Engineer: The surface this nanobody covers is a stretch of helices, strand and loop on the glutaredoxin domain of rice monothiol glutaredoxin-S11.

The target sequence is: NKRLEQLVNSHPVFLFMKGTPEQPRCGFSRKVVDVLKQEGVEFGSFDILTDNDVREGMKKFSNWPTFPQLYCKGELLGGCDIVIAMHESGELKDVFKEHNIPL

The starting binder is: DVQLVESGGGLVQAGGSLRLSCAASGFTFKSYAFYWGRQAPGKGREWVSGIFGKGGYTAYASSVKGRFTISRDNAKNTLYLQMNNLKPEDTALYYCARGYPLSETTKSDPRLHWGQGTQVTVSS

Structure prediction before any mutation:
Amino acid sequence: NKRLEQLVNSHPVFLFMKGTPEQPRCGFSRKVVDVLKQEGVEFGSFDILTDNDVREGMKKFSNWPTFPQLYCKGELLGGCDIVIAMHESGELKDVFKEHNIPL
Amino acid sequence: DVQLVESGGGLVQAGGSLRLSCAASGFTFKSYAFYWGRQAPGKGREWVSGIFGKGGYTAYASSVKGRFTISRDNAKNTLYLQMNNLKPEDTALYYCARGYPLSETTKSDPRLHWGQGTQVTVSS
């Protein structure tokens, strides 16, 4: 848990994904990366395919079993479907502003 | 203590409708995003729907979009899921969850807080 908390909090906006932002390995992960790039936000990421302990640990940490998982200031915002809906509605930008995330 | 209690599940024939409720207590209901998830026998829990943001925006899993409608009543501290045109593959234990806070907070538990679930069984 301490390691997972450190990862989640290592950047104000943090994405657990399959693959990397440069080479996503899942269409859902790619869509979230594209959204974050369109929003112009800097983010950290972790490729859960490289570390099964992190992959399984984050399911317990969040109480949610699928990836991607997007965090803002340590709070789970959601996975792909939620993040896309937040982006399309303008709510993602509002959440980032509410948490003082530079855009 | 955060408590989420689902109700409204049951047995229904394919093509039918059900309305699930999630009664919330122990926290300021209007200050949070909410989600529905479901878990079919032998499978992992999956996202079904979410209602989030100060504007009450909604999202749906592709398998239920157009058939399910999430809503909330902040005066009654209750989250709803209207399920129409139900299919046998919708058979699952349905859970509600409290999501992220909609306003600033200093710190919150990063875990989703799930209820106990309500069973939905759709017969063919």
């Amino acid at each position: 848990n301490k390691r997972l908390e450190q990862l989640v909090n290592s950047h104000p906006v943090f994405l657990f994904m399959k693959g990397t932002p440069e080479q996503p390995r899942c269409g859902f992960s790619r869509k979230v990366v594209d959204v974050l790039k369109q929003e112009g936000v800097e983010f950290g990421s972790f490729d859960i395919l490289t570390d099964n302990d992190v992959r399984e640990g984050m399911k317990k940490f969040s109480n949610w079993p699928t990836f991607p998982q997007l965090y803002c200031k340590g709070e789970l915002l959601g996975g792909c479907d939620i993040v896309i809906a937040m982006h399309e509605s303008g709510e993602l930008k509002d959440v980032f502003k509410e948490h003082n995330i530079p855009l | 203590d955060v408590q989420l209690v689902e109700s409204g599940g049951g047995l229904v024939q394919a093509g039918g409708s059900l309305r699930l409720s999630c009664a919330a207590s122990g926290f300021t209901f209007k200050s949070y995003a909410f989600y529905w998830g479901r878990q079919a026998p032998g499978k992992g829990r999956e996202w079904v729907s979410g209602i989030f943001g100060k504007g009450g925006y909604t999202a749906y899993a592709s398998s239920v979009k157009g058939r399910f409608t999430i809503s909330r009543d902040n005066a009654k501290n209750t989250l709803y899921l209207q399920m129409n045109n139900l299919k046998p593959e919708d058979t699952a234990l349905y859970y509600c969850a409290r999501g992220y806070p909609l306003s600033e907070t200093t710190k919150s538990d990063p875990r989703l807080h799930w209820g106990q679930g309500t069973q939905v069984t759709v017969s063919s």

Numbering is sequential along each chain, with no antibody scheme. How do the two meet?

Analyst: All structures and binding outcomes here are computed by a model, not measured. The binder's CDR2 lies against target Ala85, Met86 and Glu91. Its CDR3 reaches from target Val95 across Glu75 to Phe61, while its framework tryptophans meet target Trp64.

Engineer: Is this binder improved by Ser103Lys/Glu104Pro/Ser108Thr?

Analyst: It appears not; predicted binding worsens greatly. The original CDR3 residues only graze target Glu98 and Glu75, which hardly explains the loss. Proline might distort the loop, but the variant cannot be placed reliably.

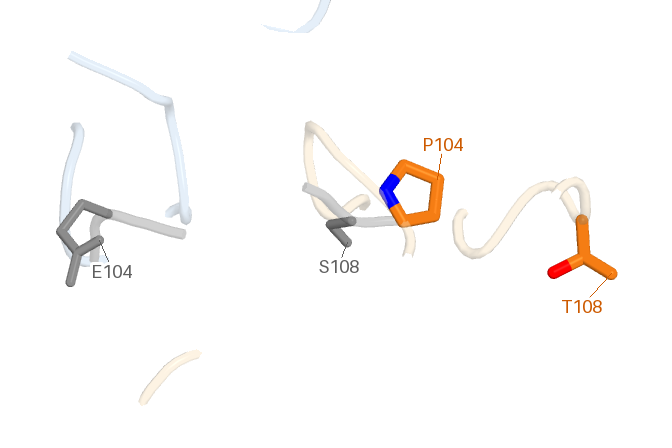
Glu104Pro and Ser108Thr, with the old binder laid onto the new pose: old side chains are gray, new ones orange, and target residues, blue when drawn, are out of range. Only one of the repeated predictions is pictured each time, with dashes for its possible hydrogen bonds; only those that persist from model to model count as bonds in the text.

Engineer: Does Leu112Met bring about stronger binding than that of the incumbent, our best design so far?

Analyst: No; predicted binding roughly matches it. Either CDR3 residue rests on target Trp64 and Leu76 and hydrogen-bonds through its backbone to target Ser62 and Asn63. The two hydrophobic side chains seem interchangeable here.

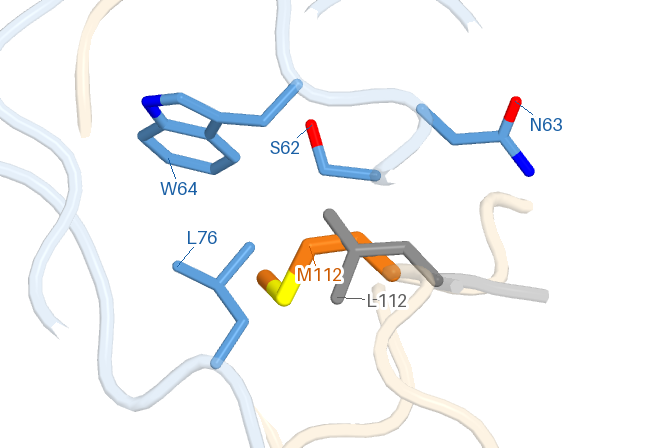
Leu112Met with target Ser62, Asn63, Trp64 and Leu76.

Engineer: Summarise the binding consequence of Ser108Pro.

Analyst: Essentially unaltered binding is predicted. In CDR3, serine brushes target Glu75, whereas the proline ring settles against target Gly74 and Glu75. That closer fit is not enough to displace the starting design.

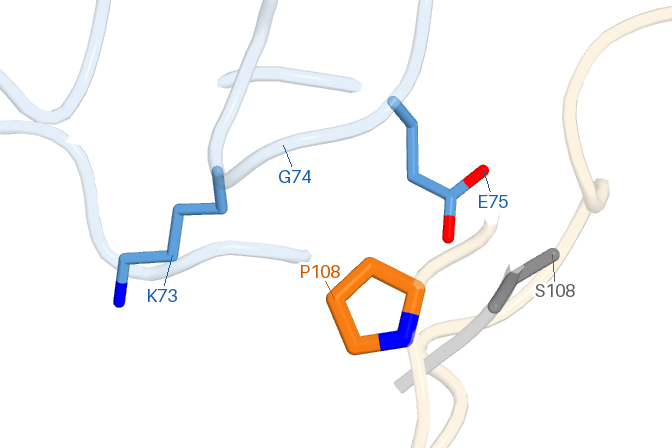
Ser108Pro with target Lys73, Gly74 and Glu75.

Engineer: Is the binder improved by Phe52Ala/Ala59Lys/Ser103Asn?

Analyst: It appears not; computed binding is far worse, with no dependable pose. Binder Phe52 in CDR2 covers target Ala85, Met86 and Glu91, while the other mutated positions hardly make contact. Alanine may leave that patch bare, though its effect is not isolated.

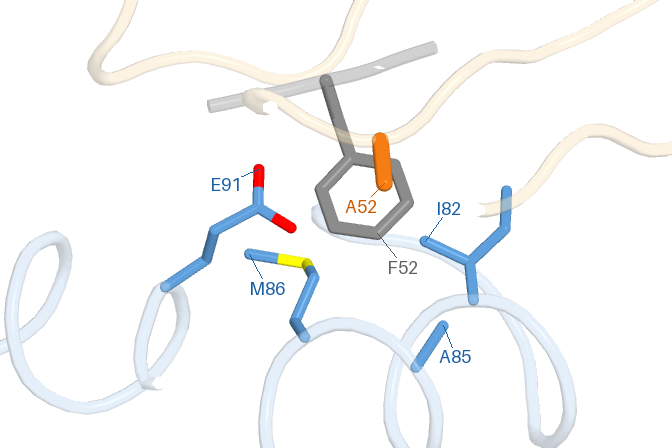
Phe52Ala with target Ile82, Ala85, Met86 and Glu91.

Engineer: Does Phe52Leu/Gly53Pro/Pro101Ser bind more strongly than the incumbent?

Analyst: No, predicted binding weakens. The variant swaps out the CDR2 ring, stiffens the adjacent backbone near target Glu91, and removes a CDR3 proline from against target Glu75. Its placement is too uncertain to reveal a cause.

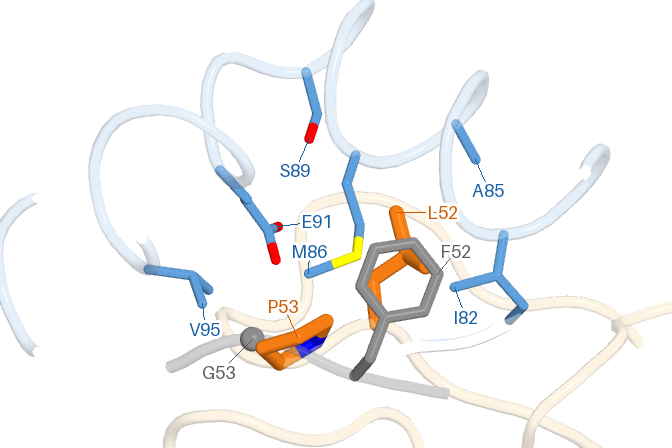
Phe52Leu and Gly53Pro with target Ala85, Met86 and Glu91.

Engineer: Summarise the consequence of Gly53Pro/Ser108Pro/Leu112Met.

Analyst: Reduced binding is predicted, in a different pose. Binder residue 112 loses its hold on target Ser62, Asn63, Trp64 and Leu76, and binder Pro108 now hydrogen-bonds to that asparagine. Binder residue 53 stays peripheral. Restricting both loops may disfavor the original fit in this sequence.

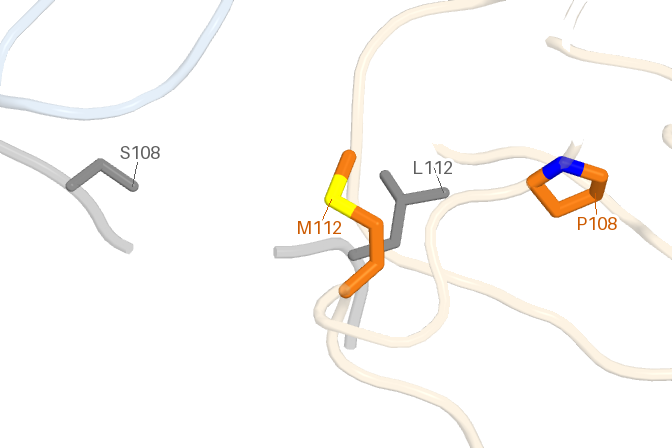
Leu112Met and Ser108Pro, with the old binder laid onto the new pose and no target residue in range.

Engineer: Is the binder improved by Lys54Arg/Pro101Ser/Glu104Leu/Pro110Ala?

Analyst: It appears not; modelled binding falls sharply. In the incumbent, Lys54 forms a salt bridge with target Glu98, which binder Glu104 also skims, and the prolines lean on target Glu75 and Phe61. Replacing both could loosen CDR3, but no trustworthy pose emerges to support that.

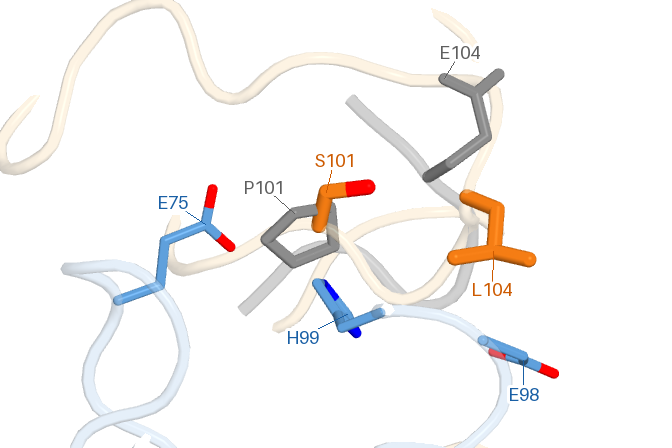
Glu104Leu and Pro101Ser with target Glu75, Glu98 and His99.

Engineer: Does Gly55Ser/Ser108Pro/Leu112Met bring about stronger binding?

Analyst: Yes, much stronger binding is predicted, and this becomes the incumbent. Binder Pro108 lies along target Lys73, Gly74 and Glu75, and binder Met112 keeps leucine's contacts. Binder Thr105 and Asp109 gain hydrogen bonds to target Glu75. CDR2 residue 55 has no steady contact before or after. Since neither CDR3 mutation helps alone, the gain may come from serine shaping its loop or from the combination.

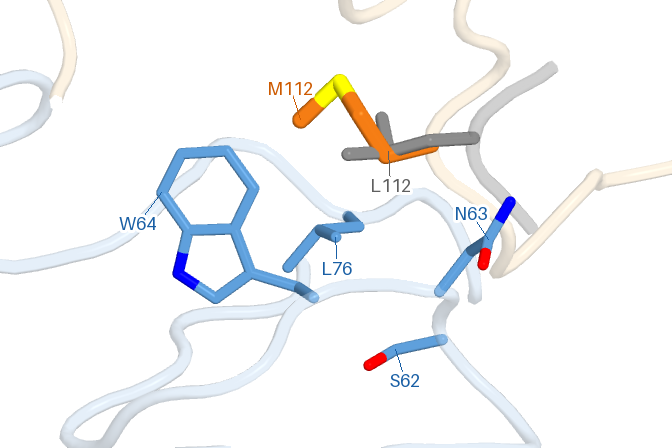
Leu112Met with target Ser62, Asn63, Trp64 and Leu76.

Engineer: Summarise the consequence of Phe52Leu/Gly53Pro/Tyr100Trp/Glu104Pro.

Analyst: Greatly reduced binding is predicted, and the pose shifts. Binder Tyr100 in CDR3 sits on target Leu77, Met86 and Val95 and hydrogen-bonds to target Glu91. The bulkier tryptophan bonds to target Leu77's backbone instead, perhaps fitting poorly. Binder residue 104 also loses its salt bridge with target Lys73, and binder residue 52 leaves target Ile82, so blame cannot be assigned.

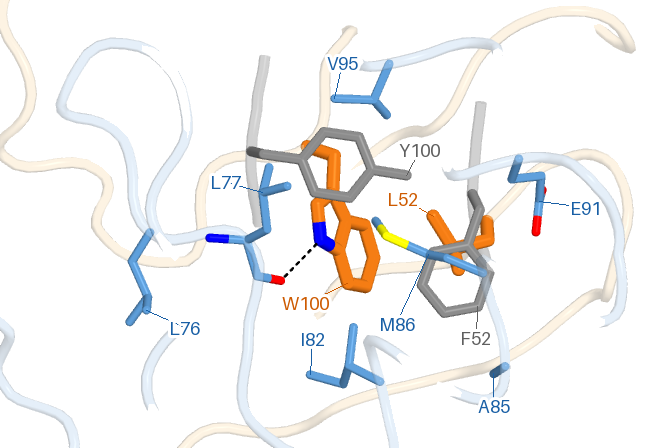
Tyr100Trp and Phe52Leu with target Leu77, Ile82, Met86, Glu91 and Val95.

Engineer: Is the binder improved by Pro101Ser/Ser103Lys/Glu104Lys/Asp109Asn?

Analyst: It appears so; predicted binding improves, and these CDR3 mutations carry forward. Binder Ser101 replaces proline's packing on target Glu75 with a backbone hydrogen bond, while binder residue 109 moves from that glutamate to pair backbones with target Leu76. Binder Lys104 gives up the bridge to target Lys73 for a backbone bond to target Glu98, which binder Lys103 only grazes. A more positive loop plausibly suits this acidic surface.

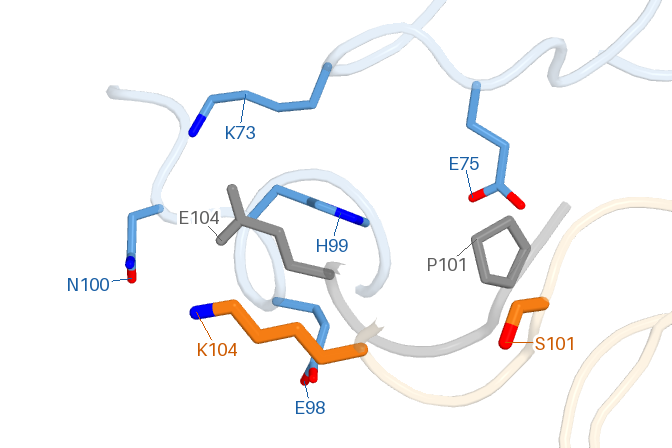
Glu104Lys and Pro101Ser with target Lys73, Glu75, Glu98 and His99.

Engineer: Does Phe34Met/Gly53Pro/Thr58Lys bind more strongly than the incumbent?

Analyst: Yes, slightly, in the prediction, so it takes over. Binder positions 34 in CDR1 and 58 in CDR2 make no lasting contact, and 53 still only brushes target Glu91. The benefit may be indirect, as binder Lys54 gains a salt bridge with target Asp94 and a backbone bond to target Glu91.

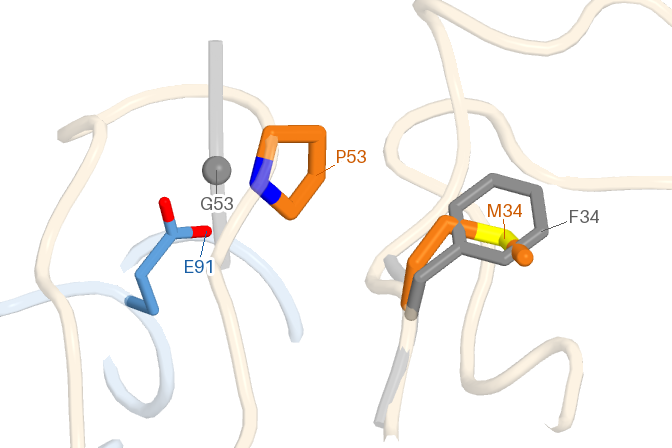
Gly53Pro and Phe34Met with target Glu91.

Engineer: Summarise the consequence of Pro53Asn/Lys54Thr/Leu102Asn.

Analyst: Sharply reduced binding is expected. Binder Thr54 hydrogen-bonds to target Glu91 but, being neutral, cannot keep the salt bridge with target Asp94. Binder positions 53 and 102 remain marginal. Lost charge or an altered CDR2 shape could be responsible.

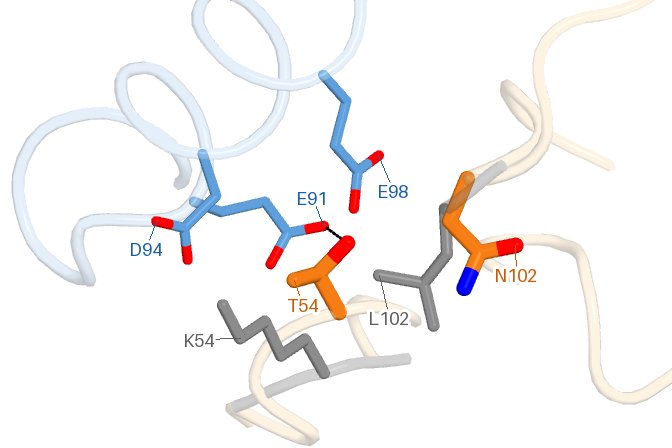
Lys54Thr and Leu102Asn with target Glu91, Asp94 and Glu98.

Engineer: Is the binder improved by Ser31Asn?

Analyst: It appears not; predicted binding hardly changes. Neither residue at this CDR1 position engages the target consistently, and serine stays.

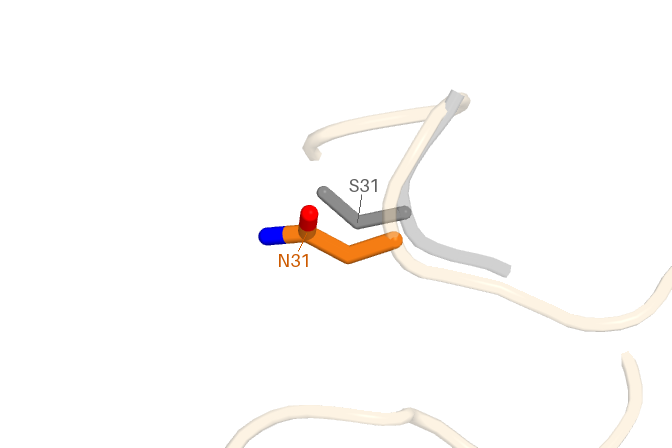
Ser31Asn, with no target residue close enough to draw.

Engineer: Does Pro110Leu bring about stronger binding?

Analyst: No; computed binding about matches the incumbent's. In CDR3, leucine keeps proline's contact with target Phe61 and reaches target Glu5, Tyr71 and Gly74. However, binder Arg111 loses its bonds to the backbone of target Lys60 and Phe61, possibly cancelling the gain.

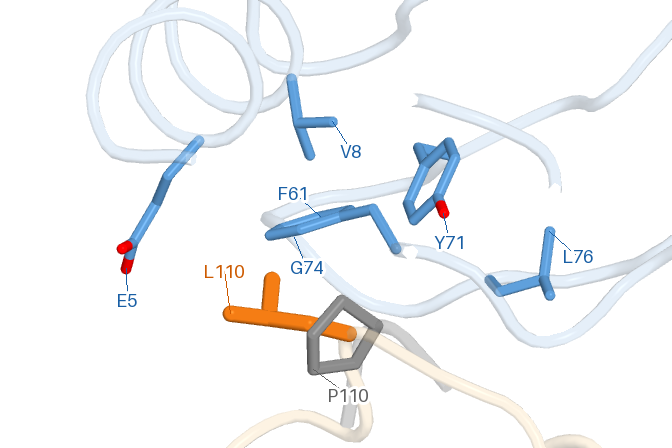
Pro110Leu with target Glu5, Phe61, Tyr71 and Gly74.

Engineer: Summarise the consequence of Phe52Leu alone.

Analyst: Binding is predicted to stay about level, so phenylalanine remains. Leucine misses target Ser89 but still covers target Ala85, Met86 and Glu91, suggesting that hydrophobic bulk suffices without an aromatic ring.

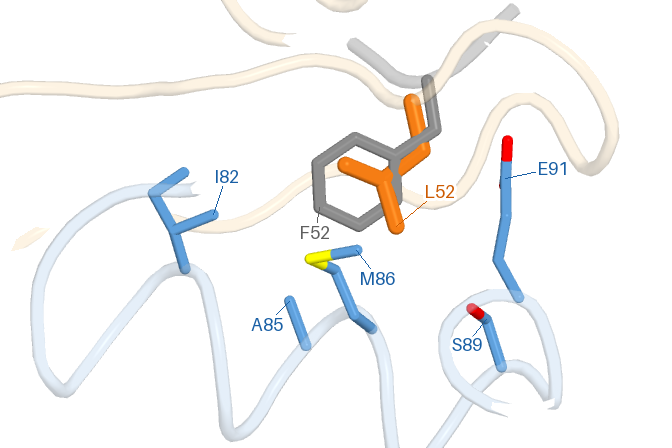
Phe52Leu with target Ala85, Met86, Ser89 and Glu91.

Engineer: Is the binder improved by Lys104Glu/Pro108Ser/Asn109Glu?

Analyst: It appears not; predicted binding worsens. Binder Glu104 restores the salt bridge with target Lys73, and binder Ser108 bonds to that lysine's backbone. But binder Glu109 loses the backbone pairing with target Leu76. That loss, the missing proline or the added negative charge may outweigh the new bonds.

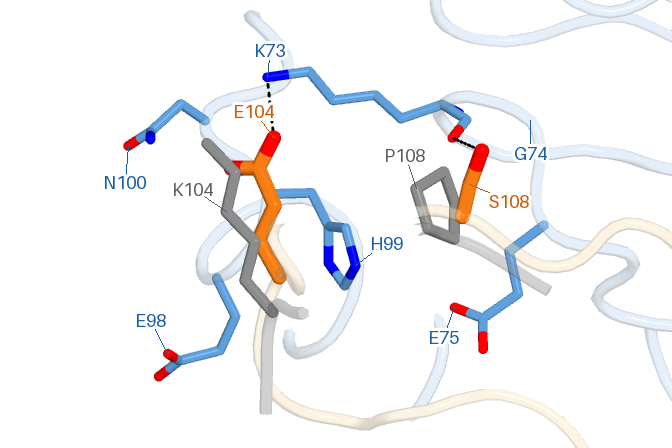
Lys104Glu and Pro108Ser with target Lys73, Gly74, Glu75 and His99.

Engineer: Does Tyr57Arg/Leu102Arg/Asn109Ser bind more strongly than the incumbent?

Analyst: No; modelled binding is comparable, and the incumbent stands. Binder Arg102 forms salt bridges with target Glu91 and Glu98, which leucine only skims, and binder Ser109 preserves the backbone pairing. Binder Arg57 bonds to target Ser89 but drops tyrosine's contacts with target Ala85 and Glu88. Gains and losses may balance.

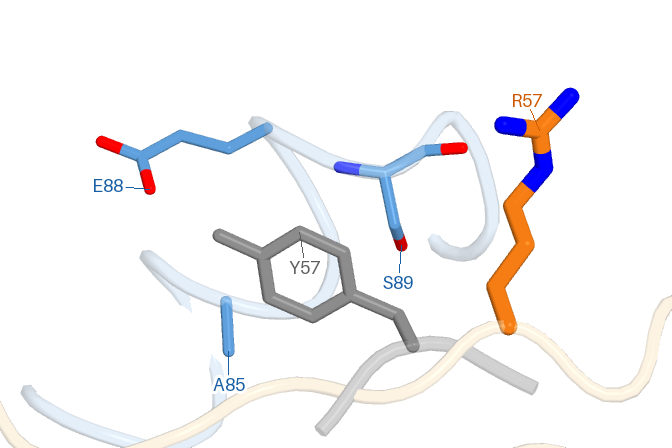
Tyr57Arg with target Ala85, Glu88 and Ser89.

Engineer: Summarise the consequence of Thr106Glu.

Analyst: Slightly enhanced binding is predicted, and the mutation is kept. Neither residue at this CDR3 position touches the target steadily, so the contacts do not explain it.

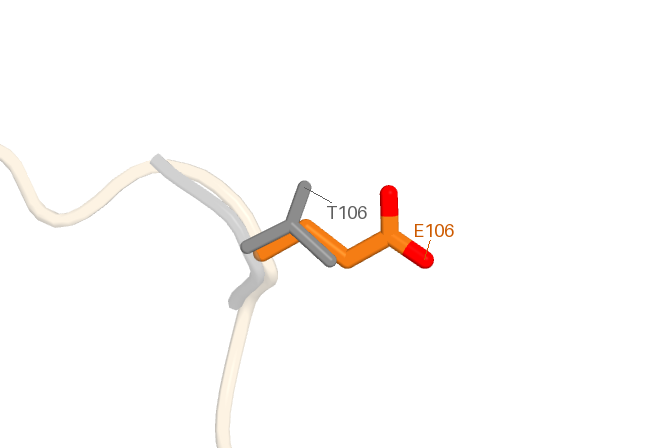
Thr106Glu, with no target residue close enough to draw.

Engineer: Which design is best overall?

Analyst: That last variant, predicted to bind far better than the start, with a confidently modelled interface. It carries Phe34Met/Gly53Pro/Gly55Ser/Thr58Lys/Pro101Ser/Ser103Lys/Glu104Lys/Thr106Glu/Ser108Pro/Asp109Asn/Leu112Met.

Its sequence is: DVQLVESGGGLVQAGGSLRLSCAASGFTFKSYAMYWGRQAPGKGREWVSGIFPKSGYKAYASSVKGRFTISRDNAKNTLYLQMNNLKPEDTALYYCARGYSLKKTEKPNPRMHWGQGTQVTVSS

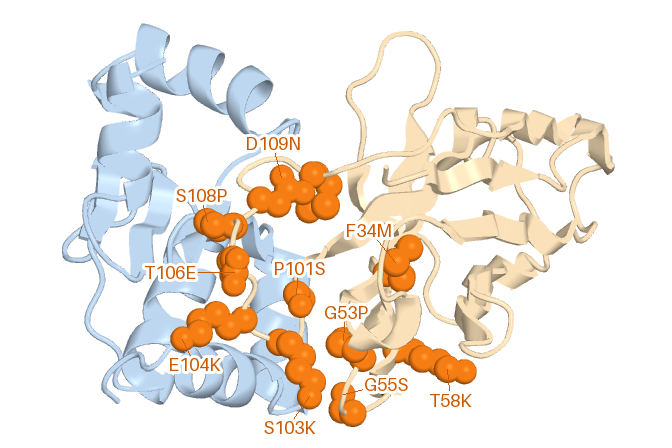
The final complex, with the target pale blue, the binder pale orange and side chains that differ from the start as orange spheres.

Engineer: What does this target want from a binder?

Analyst: The predictions favor hydrophobic cover around target Met86, from binder Tyr100 and phenylalanine or leucine at 52. They also favor cover on target Trp64, from binder Trp47, Trp114 and methionine or leucine at 112. Target Asp94 suits a positive side chain at binder 54, and target Glu91 accepts hydrogen bonds from binder Ser55 and Tyr100 in the final model. Along target Gly74 to Leu76, the favored CDR3 has proline at 108 and backbone bonds from serine at 101 and a compact, neutral residue at 109.

Changes to avoid, though each appears only in combinations, are alanine at binder 52, threonine at 54, tryptophan at 100, proline at 104 and glutamate at 109. Extra contacts or salt bridges do not reliably improve predicted binding when existing ones are lost in exchange.